# Designing a minibinder against a recombinase zinc beta ribbon protein

The target is a recombinase zinc beta ribbon domain-containing protein from Bacillales.

Target sequence: MNAYSRKVKCSHCNKNMKYKRESGGKYTCSTYDNLGKEHCQRTTVKEEFISSLIMRRYRKEMSDEELRNLVDCIIVEDNLLLEIHFKNNDEPILLKGNFIQF

Starting binder sequence: FNLNDDDEPNVQNADGKLSKKDIREQIRILRSLIKSAKNVYSLRGEIITLKSGIKIRITEVELDFGHLWIFFEVQ

Predicted structure:
């Protein structure tokens, strides 16, 4: 449902990432998508992954509306490094570890 | 959680020590370990040795909100 419309930024080019409905919803670097690999990298992140990180932090199931209202911005890097910043000034999620989520 | 080959897991490789080929191999091995495990939490501490010789230790296993999280450290 694109809960994070205009809130997800590519860390490399600093532009809002383009939402695509495939695979249940994804954000893709708009510079790469429009101009190709010579201008940016193919950075992508699933919408549900962002949602799962937030719900894990707060130990609570949340609707898309609740998630959107909580989130200020999300910054995505090549290795799926994420910064999720919240409107309520809670500590951001700074995802800098190593994991695989199934 | 979904272990099917056509469901792409979410991967973070924050220190950049693993190539894309290493990551694909790690995923394949993890799927096998998870499928054969009677208790997925027993995977904590397991060491995966990749074809490249890189060793990966599983540091934590979590099951949250329908997802299985495998945290790891490159040795």
């Amino acid at each position: 449902m694109n809960a994070y419309s205009r809130k997800v930024k590519c860390s490399h080019c600093n532009k809002n990432m383009k939402y695509k409905r495939e695979s249940g919803g994804k954000y893709t670097c708009s510079t790469y998508d429009n101009l190709g690999k010579e201008h940016c990298q193919r950075t992508t992140v699933k919408e549900e992954f962002i949602s799962s990180l937030i719900m894990r932090r707060y130990r609570k199931e949340m609707s898309d509306e609740e998630l959107r209202n909580l989130v200020d911005c999300i910054i995505v890097e090549d290795n799926l490094l994420l910064e999720i910043h919240f409107k309520n000034n809670d500590e951001p999620i700074l995802l800098k570890g190593n994991f695989i989520q199934f | 959680f979904n272990l099917n080959d056509d469901d792409e897991p979410n991967v973070q490789n924050a220190d950049g020590k693993l190539s894309k080929k290493d990551i694909r191999e790690q995923i394949r091995i993890l799927r096998s370990l998870i499928k054969s495990a009677k208790n997925v939490y027993s995977l904590r501490g397991e060491i995966i040795t990749l074809k490249s010789g890189i060793k990966i230790r599983i540091t934590e296993v979590e099951l949250d909100f329908g997802h299985l999280w495998i945290f790891f450290e490159v040795q």

Every structure and binding outcome here comes from computation rather than experiment.

## 1. P9L/F65K/F72L

Is it true that P9L/F65K/F72L would leave binding unaffected?

Result: No, predicted binding drops, and the starting design remains the baseline.

In the starting binder, loop residue P9 rests on target I100 and F102, while F65, in another loop, lies across target M55, R56, R59, K60 and E61. Binder F72, on the fourth strand, packs against target N98 and F99. The variant cannot be placed reliably, so its contacts are unknown. Putting lysine beside the target's arginines could cause repulsion, but any of the three substitutions may be responsible.

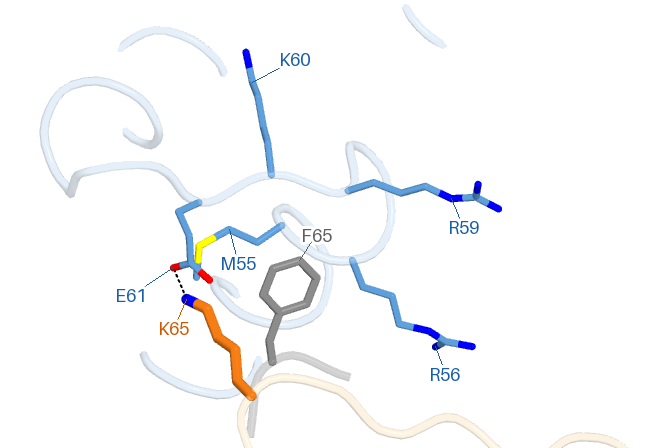
F65K beside target M55, R56, R59, K60 and E61, with the old side chain gray, the new one orange and target residues blue. Only one of the repeated predictions is pictured each time, with dashes for its possible hydrogen bonds; some don't hold up in repeat predictions, and the text doesn't count them.

## 2. N10V/Q12F/Q26L

Should we expect N10V/Q12F/Q26L to leave binding intact, or change it?

Result: The prediction is a change for the better, and this variant becomes the baseline.

On the binder's first strand, Q12 hydrogen-bonds to the backbone of target L80 and L95. F12 gives up those bonds but sets a ring among target L80, L81, L95 and F99, whose oily side chains plausibly suit it. Binder V10 loses a side-chain bond to target Q101, keeps the backbone pairing, and touches target K46 as well as F49. In the binder's helix, L26 meets target I100 as glutamine did. Binder N13 also gains a backbone bond to target N79. The credit belongs to the group.

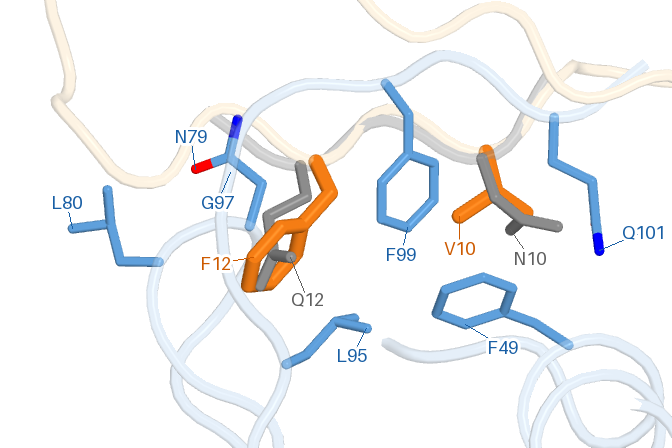
Q12F and N10V with target F49, N79, L80, L95, G97, F99 and Q101.

## 3. F71Q/F72H

Does F71Q/F72H weaken or strengthen the binder's grip?

Result: It is predicted to weaken it, so the baseline stays.

Both fourth-strand residues still touch target F99, and H72 keeps the backbone bond to target N98. However, H72 lacks the contact that F72 makes with target I100 in the baseline, and binder N13 loses its bond to target N79. Polar side chains probably cover this hydrophobic stretch less well than phenylalanines.

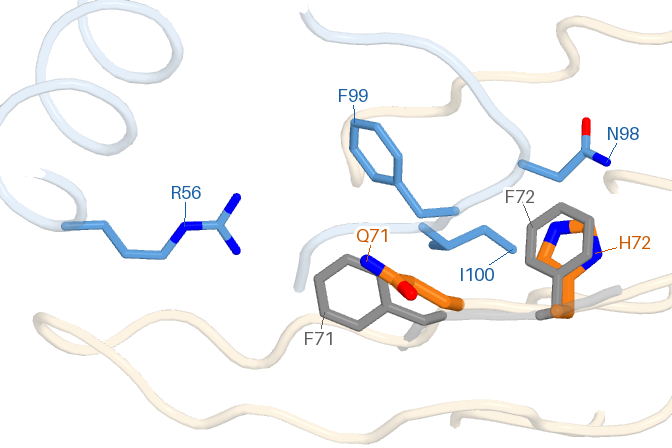
F72H and F71Q with target R56, N98, F99 and I100.

## 4. L3F/V10Y/D64E

Would you rate L3F/V10Y/D64E as positive, negative or null for affinity?

Result: Negative, according to the prediction, and the baseline is kept.

Binder L3, in the N-terminal loop, touches target F102, whereas F3 finds no lasting partner. Binder Y10 stays on target F49 but trades K46 for V45. On the binder's third strand, the longer E64 shifts a salt bridge from target R56 to R59. Binder F1 and E8 also lose their contacts, suggesting that the larger side chains unsettle the N-terminal loop.

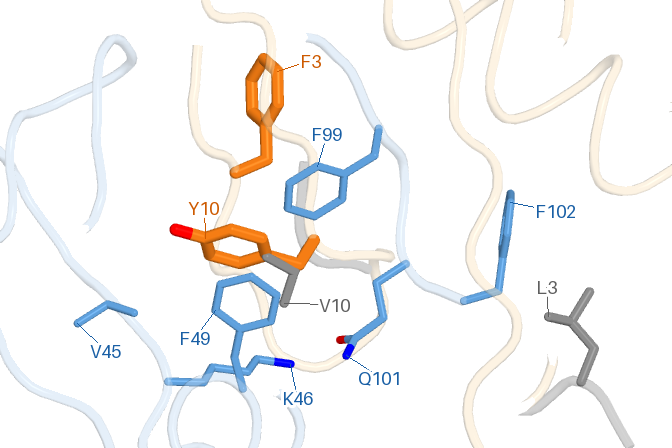
V10Y and L3F with target V45, K46, F49, F99, Q101 and F102.

## 5. F1I/V11I/F72A

Is the effect of F1I/V11I/F72A on affinity positive, negative or null?

Result: Strongly negative in the model, leaving the baseline unchanged.

In the baseline, binder F1 touches target F102, first-strand V11 touches target I100, and F72 covers target N98, F99 and I100. No trustworthy complex emerges for the variant. Alanine removes the entire ring at position 72, making it a natural suspect, though it is not tested alone.

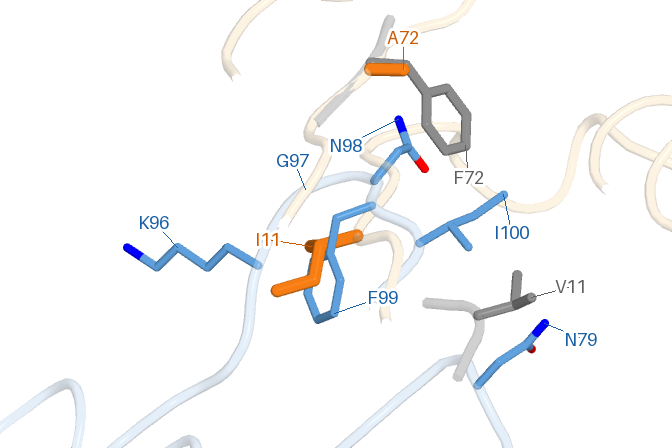
V11I and F72A laid onto the earlier design's pose, with target N79, K96, G97, N98, F99 and I100.

## 6. V10F/G66Y/I70W

Is V10F/G66Y/I70W likely to harm binding?

Result: Yes, it is predicted to be harmful and is not carried forward.

Binder F10 keeps target F49 but loses K46. In the loop before the fourth strand, G66 only grazes target F102, while Y66 hydrogen-bonds to target E61. On that strand, W70 retains isoleucine's backbone bond to target I100 and its packing on F102. Elsewhere, binder D15 loses its bond to target N98 and binder F72 gains one. These mixed changes give no clear explanation, although both variants with a ring at position 10 fare worse.

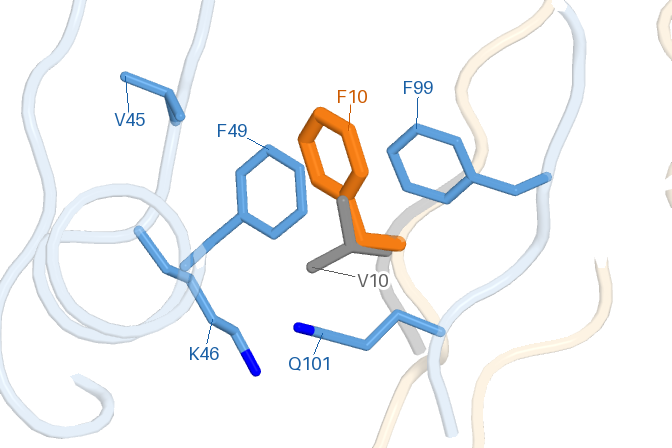
V10F with target V45, K46, F49, F99 and Q101.

## 7. R31Y/F72Q

Is it true that R31Y/F72Q would make no difference to binding?

Result: No, predicted binding falls sharply, and the baseline stands.

Binder R31 reaches from the helix to target F102, and F72 lies on the same target strand. The variant's position on the target is too uncertain to read. Glutamine may be a poor replacement for a ring against target F99 and I100, but tyrosine at 31 could also contribute.

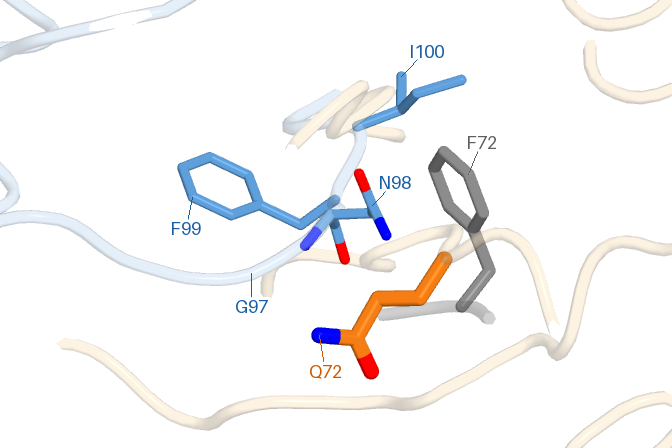
F72Q laid onto the earlier design's pose, with target G97, N98, F99 and I100.

## 8. V10N/I70Y

Should we expect V10N/I70Y to preserve binding, or alter it?

Result: It improves predicted binding, giving a new baseline.

Restoring the binder's original N10 gives up packing on target K46 but supplies hydrogen bonds to target E48 and Q101, which valine's side chain cannot make. Binder Y70 keeps isoleucine's contacts with target I100 and F102, and binder F72 gains a further bond to target N98. A small amide seems suited to the partly polar surroundings of position 10, though its effect cannot be separated from that of Y70.

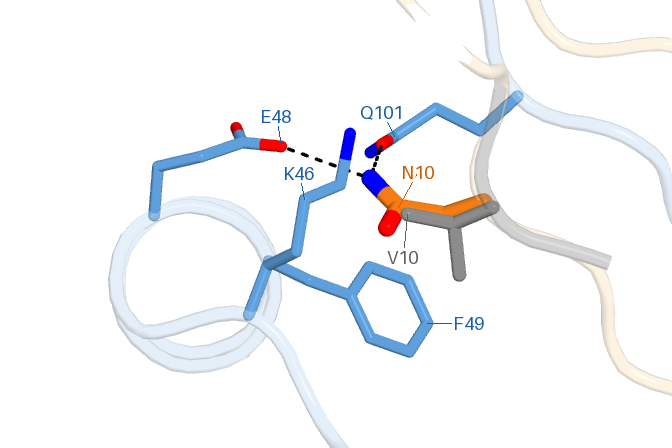
V10N with target K46, E48, F49 and Q101.

## 9. V11L/A14P

Does V11L/A14P loosen or tighten the grip on the target?

Result: It tightens the modelled grip, and both substitutions join the baseline.

Binder V11 by now only brushes the target, whereas the longer L11 packs against target N79. In the loop after the first strand, A14 makes backbone bonds to target G97 and N98. P14 loses these, but keeps packing on G97 and adds target L80. The extra packing, perhaps helped by a stiffer loop, may outweigh the lost bonds.

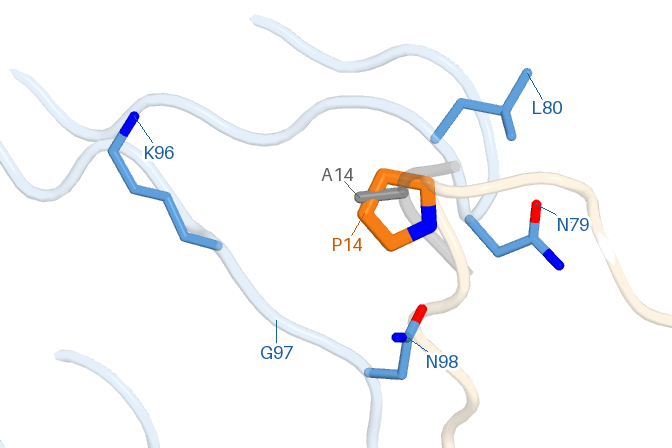
A14P with target N79, L80, K96, G97 and N98.

## 10. G16K/Y70V

How would you rate G16K/Y70V for affinity: positive, negative or null?

Result: Essentially null in the prediction, so the baseline is retained.

Binder loop residue G16 has no consistent contact, while K16 reaches target L80. Binder V70 preserves the backbone bond to target I100 and the packing on F102, although binder I27 and L30 each lose some packing. Position 70 appears not to need a ring, unless K16 masks a loss.

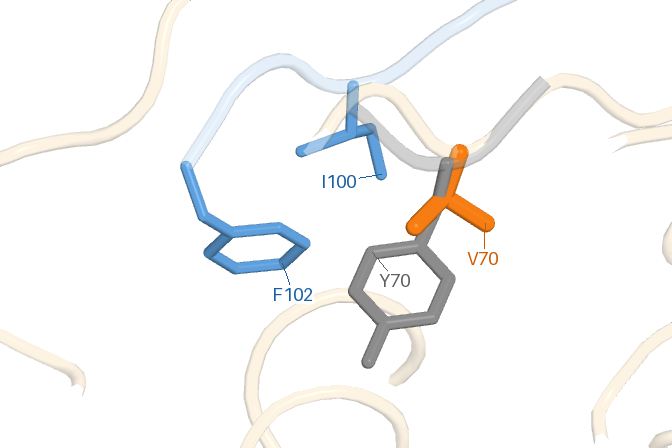
Y70V with target I100 and F102.

## 11. F12V/D15H/F65V

Does F12V/D15H/F65V have a positive, negative or null effect on affinity?

Result: The computed effect is negative, and the baseline holds.

Binder V12 keeps target L95 and F99 and picks up F49, but loses N79, L80, L81 and K96. In the following loop, H15 lacks aspartate's hydrogen bond to target N98. Binder V65 touches target S52, M55 and R56 but no longer reaches R59, K60 or E61. Valine is hydrophobic, yet probably too small to cover either surface as phenylalanine does.

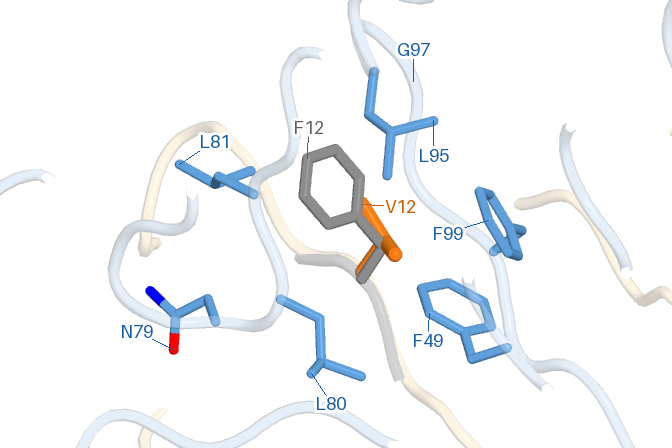
F12V with target F49, N79, L80, L81, L95, G97 and F99.

## 12. F12N/W69L

Is F12N/W69L likely to be harmful to binding?

Result: Yes, the predicted harm is large, and neither substitution is kept.

In the baseline, binder F12 occupies the leucine-rich patch, while fourth-strand W69 spans target L53, R56, F99 and Q101. The variant has no dependable binding arrangement. Both substitutions remove large rings beside target F99, so lost packing is a plausible cause.

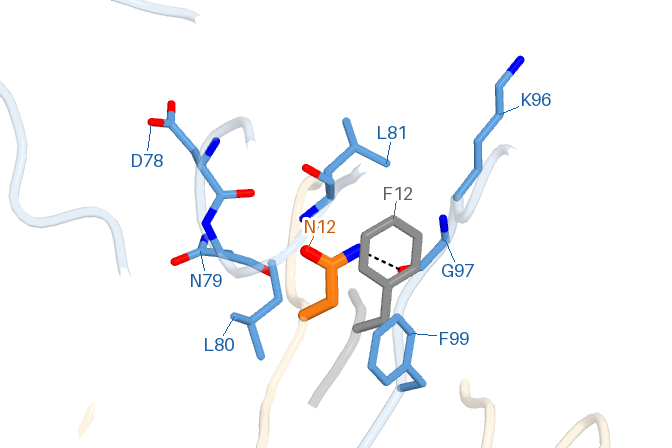
F12N with target D78, N79, L80, L81, K96, G97 and F99.

## 13. N13S/L68M

Is it true that N13S/L68M would leave binding unaffected?

Result: Yes, predicted binding is about the same, and the baseline stays.

In the binder's loop, S13 keeps asparagine's backbone bond to target N79 and adds a hydrogen bond to target N98. On the fourth strand, M68 keeps leucine's backbone pairing with target F102 and also packs against it, while binder F1 and L3 let go of that residue. Gains and losses may cancel, or these positions may matter mainly through their backbones.

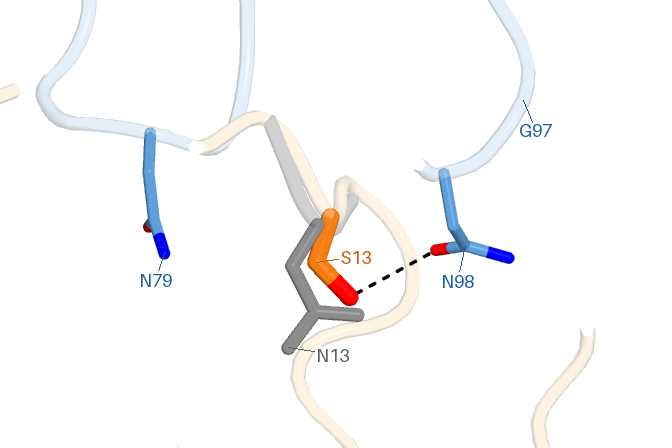
N13S with target N79, G97 and N98.

## 14. F1V/L3R/F65D

Should we expect F1V/L3R/F65D to leave binding intact, or change it?

Result: The model changes it much for the worse, so the baseline remains.

Binder F1 and L3 normally touch target F102, and F65 covers the end of the target helix carrying M55 and R56. The variant cannot be positioned with confidence. Aspartate might seem a good partner for the target's arginines, but variants with lysine, valine or aspartate at 65 all fare worse. That suggests ring packing matters more than charge here, although other substitutions accompany each.

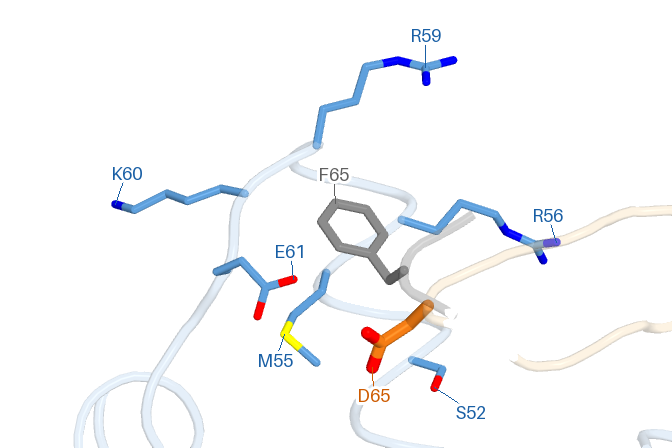
F65D with target S52, M55, R56, R59, K60 and E61.

## 15. L3M/L11M

Does L3M/L11M weaken or strengthen the binder's hold?

Result: It weakens the predicted hold and is set aside.

Binder M3 does not maintain leucine's contact with target F102. Binder M11 keeps target N79 and adds I100. Methionine's flexibility may carry a cost, but the contacts do not settle the matter, since variant 13 loses the same F102 contact without a net penalty.

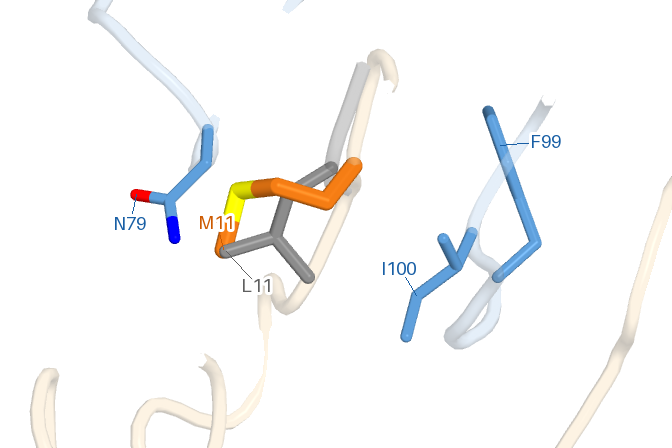
L11M with target N79, F99 and I100.

## 16. E8R/I27L/F72Y

Would you call E8R/I27L/F72Y positive, negative or null for affinity?

Result: Strongly negative, by prediction, and the baseline is unchanged.

Binder loop residue R8 keeps its backbone bond to target K46, but now brings a positive charge near that lysine. In the binder's helix, L27 retains target I100 and loses F102. Binder Y72 packs as phenylalanine does, though with reduced hydrogen bonding to target N98, and binder L11 leaves target N79. These modest changes do not fully explain so large a drop.

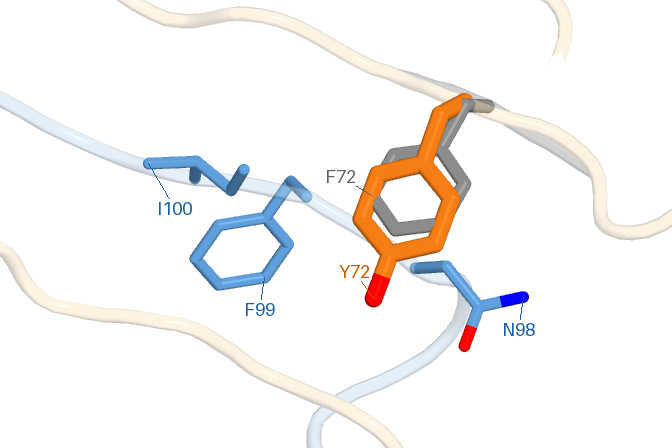
F72Y with target N98, F99 and I100.

## What this target wants from a binder

The best design is variant 9, predicted to bind far better than the starting binder, with a confidently modelled interface. It carries V11L/Q12F/A14P/Q26L/I70Y, with position 10 back at asparagine.

Final binder sequence: FNLNDDDEPNLFNPDGKLSKKDIRELIRILRSLIKSAKNVYSLRGEIITLKSGIKIRITEVELDFGHLWYFFEVQ

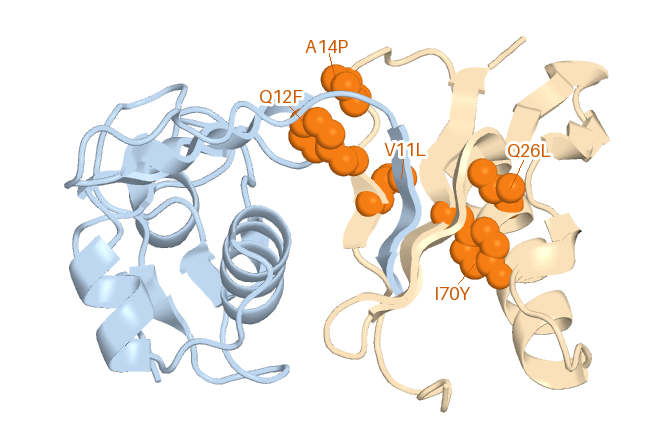
The final complex, with the target pale blue, the binder pale orange and side chains that differ from the start as orange spheres.

The predictions favor a binder that pairs its backbone with the target's last strand, N98 to F102, through binder positions 10 and 12 on one strand and 68, 70 and 72 on another. Hydrophobic helix residues L26, I27, L30 and I34 of the binder cover target I100 and F102.

They also favor large hydrophobic rings on the binder: F12 among target L80, L81 and L95, F65 across target M55 and R56, and W69, F71 and F72 around target F99. Binder position 10 does best with a small side chain, asparagine in the best design, while L11 and P14 add packing on target N79 and L80. Binder E62 and D64 supply negative charge for target R56. Binder positions 13, 16, 68 and 70 appear more tolerant.

The changes to avoid, as predicted, are rings at binder position 10, smaller side chains at 12, 65 and 69, and replacement of L3 or F72, even by similar residues. Because every variant combines substitutions, each preference for a single position remains an inference.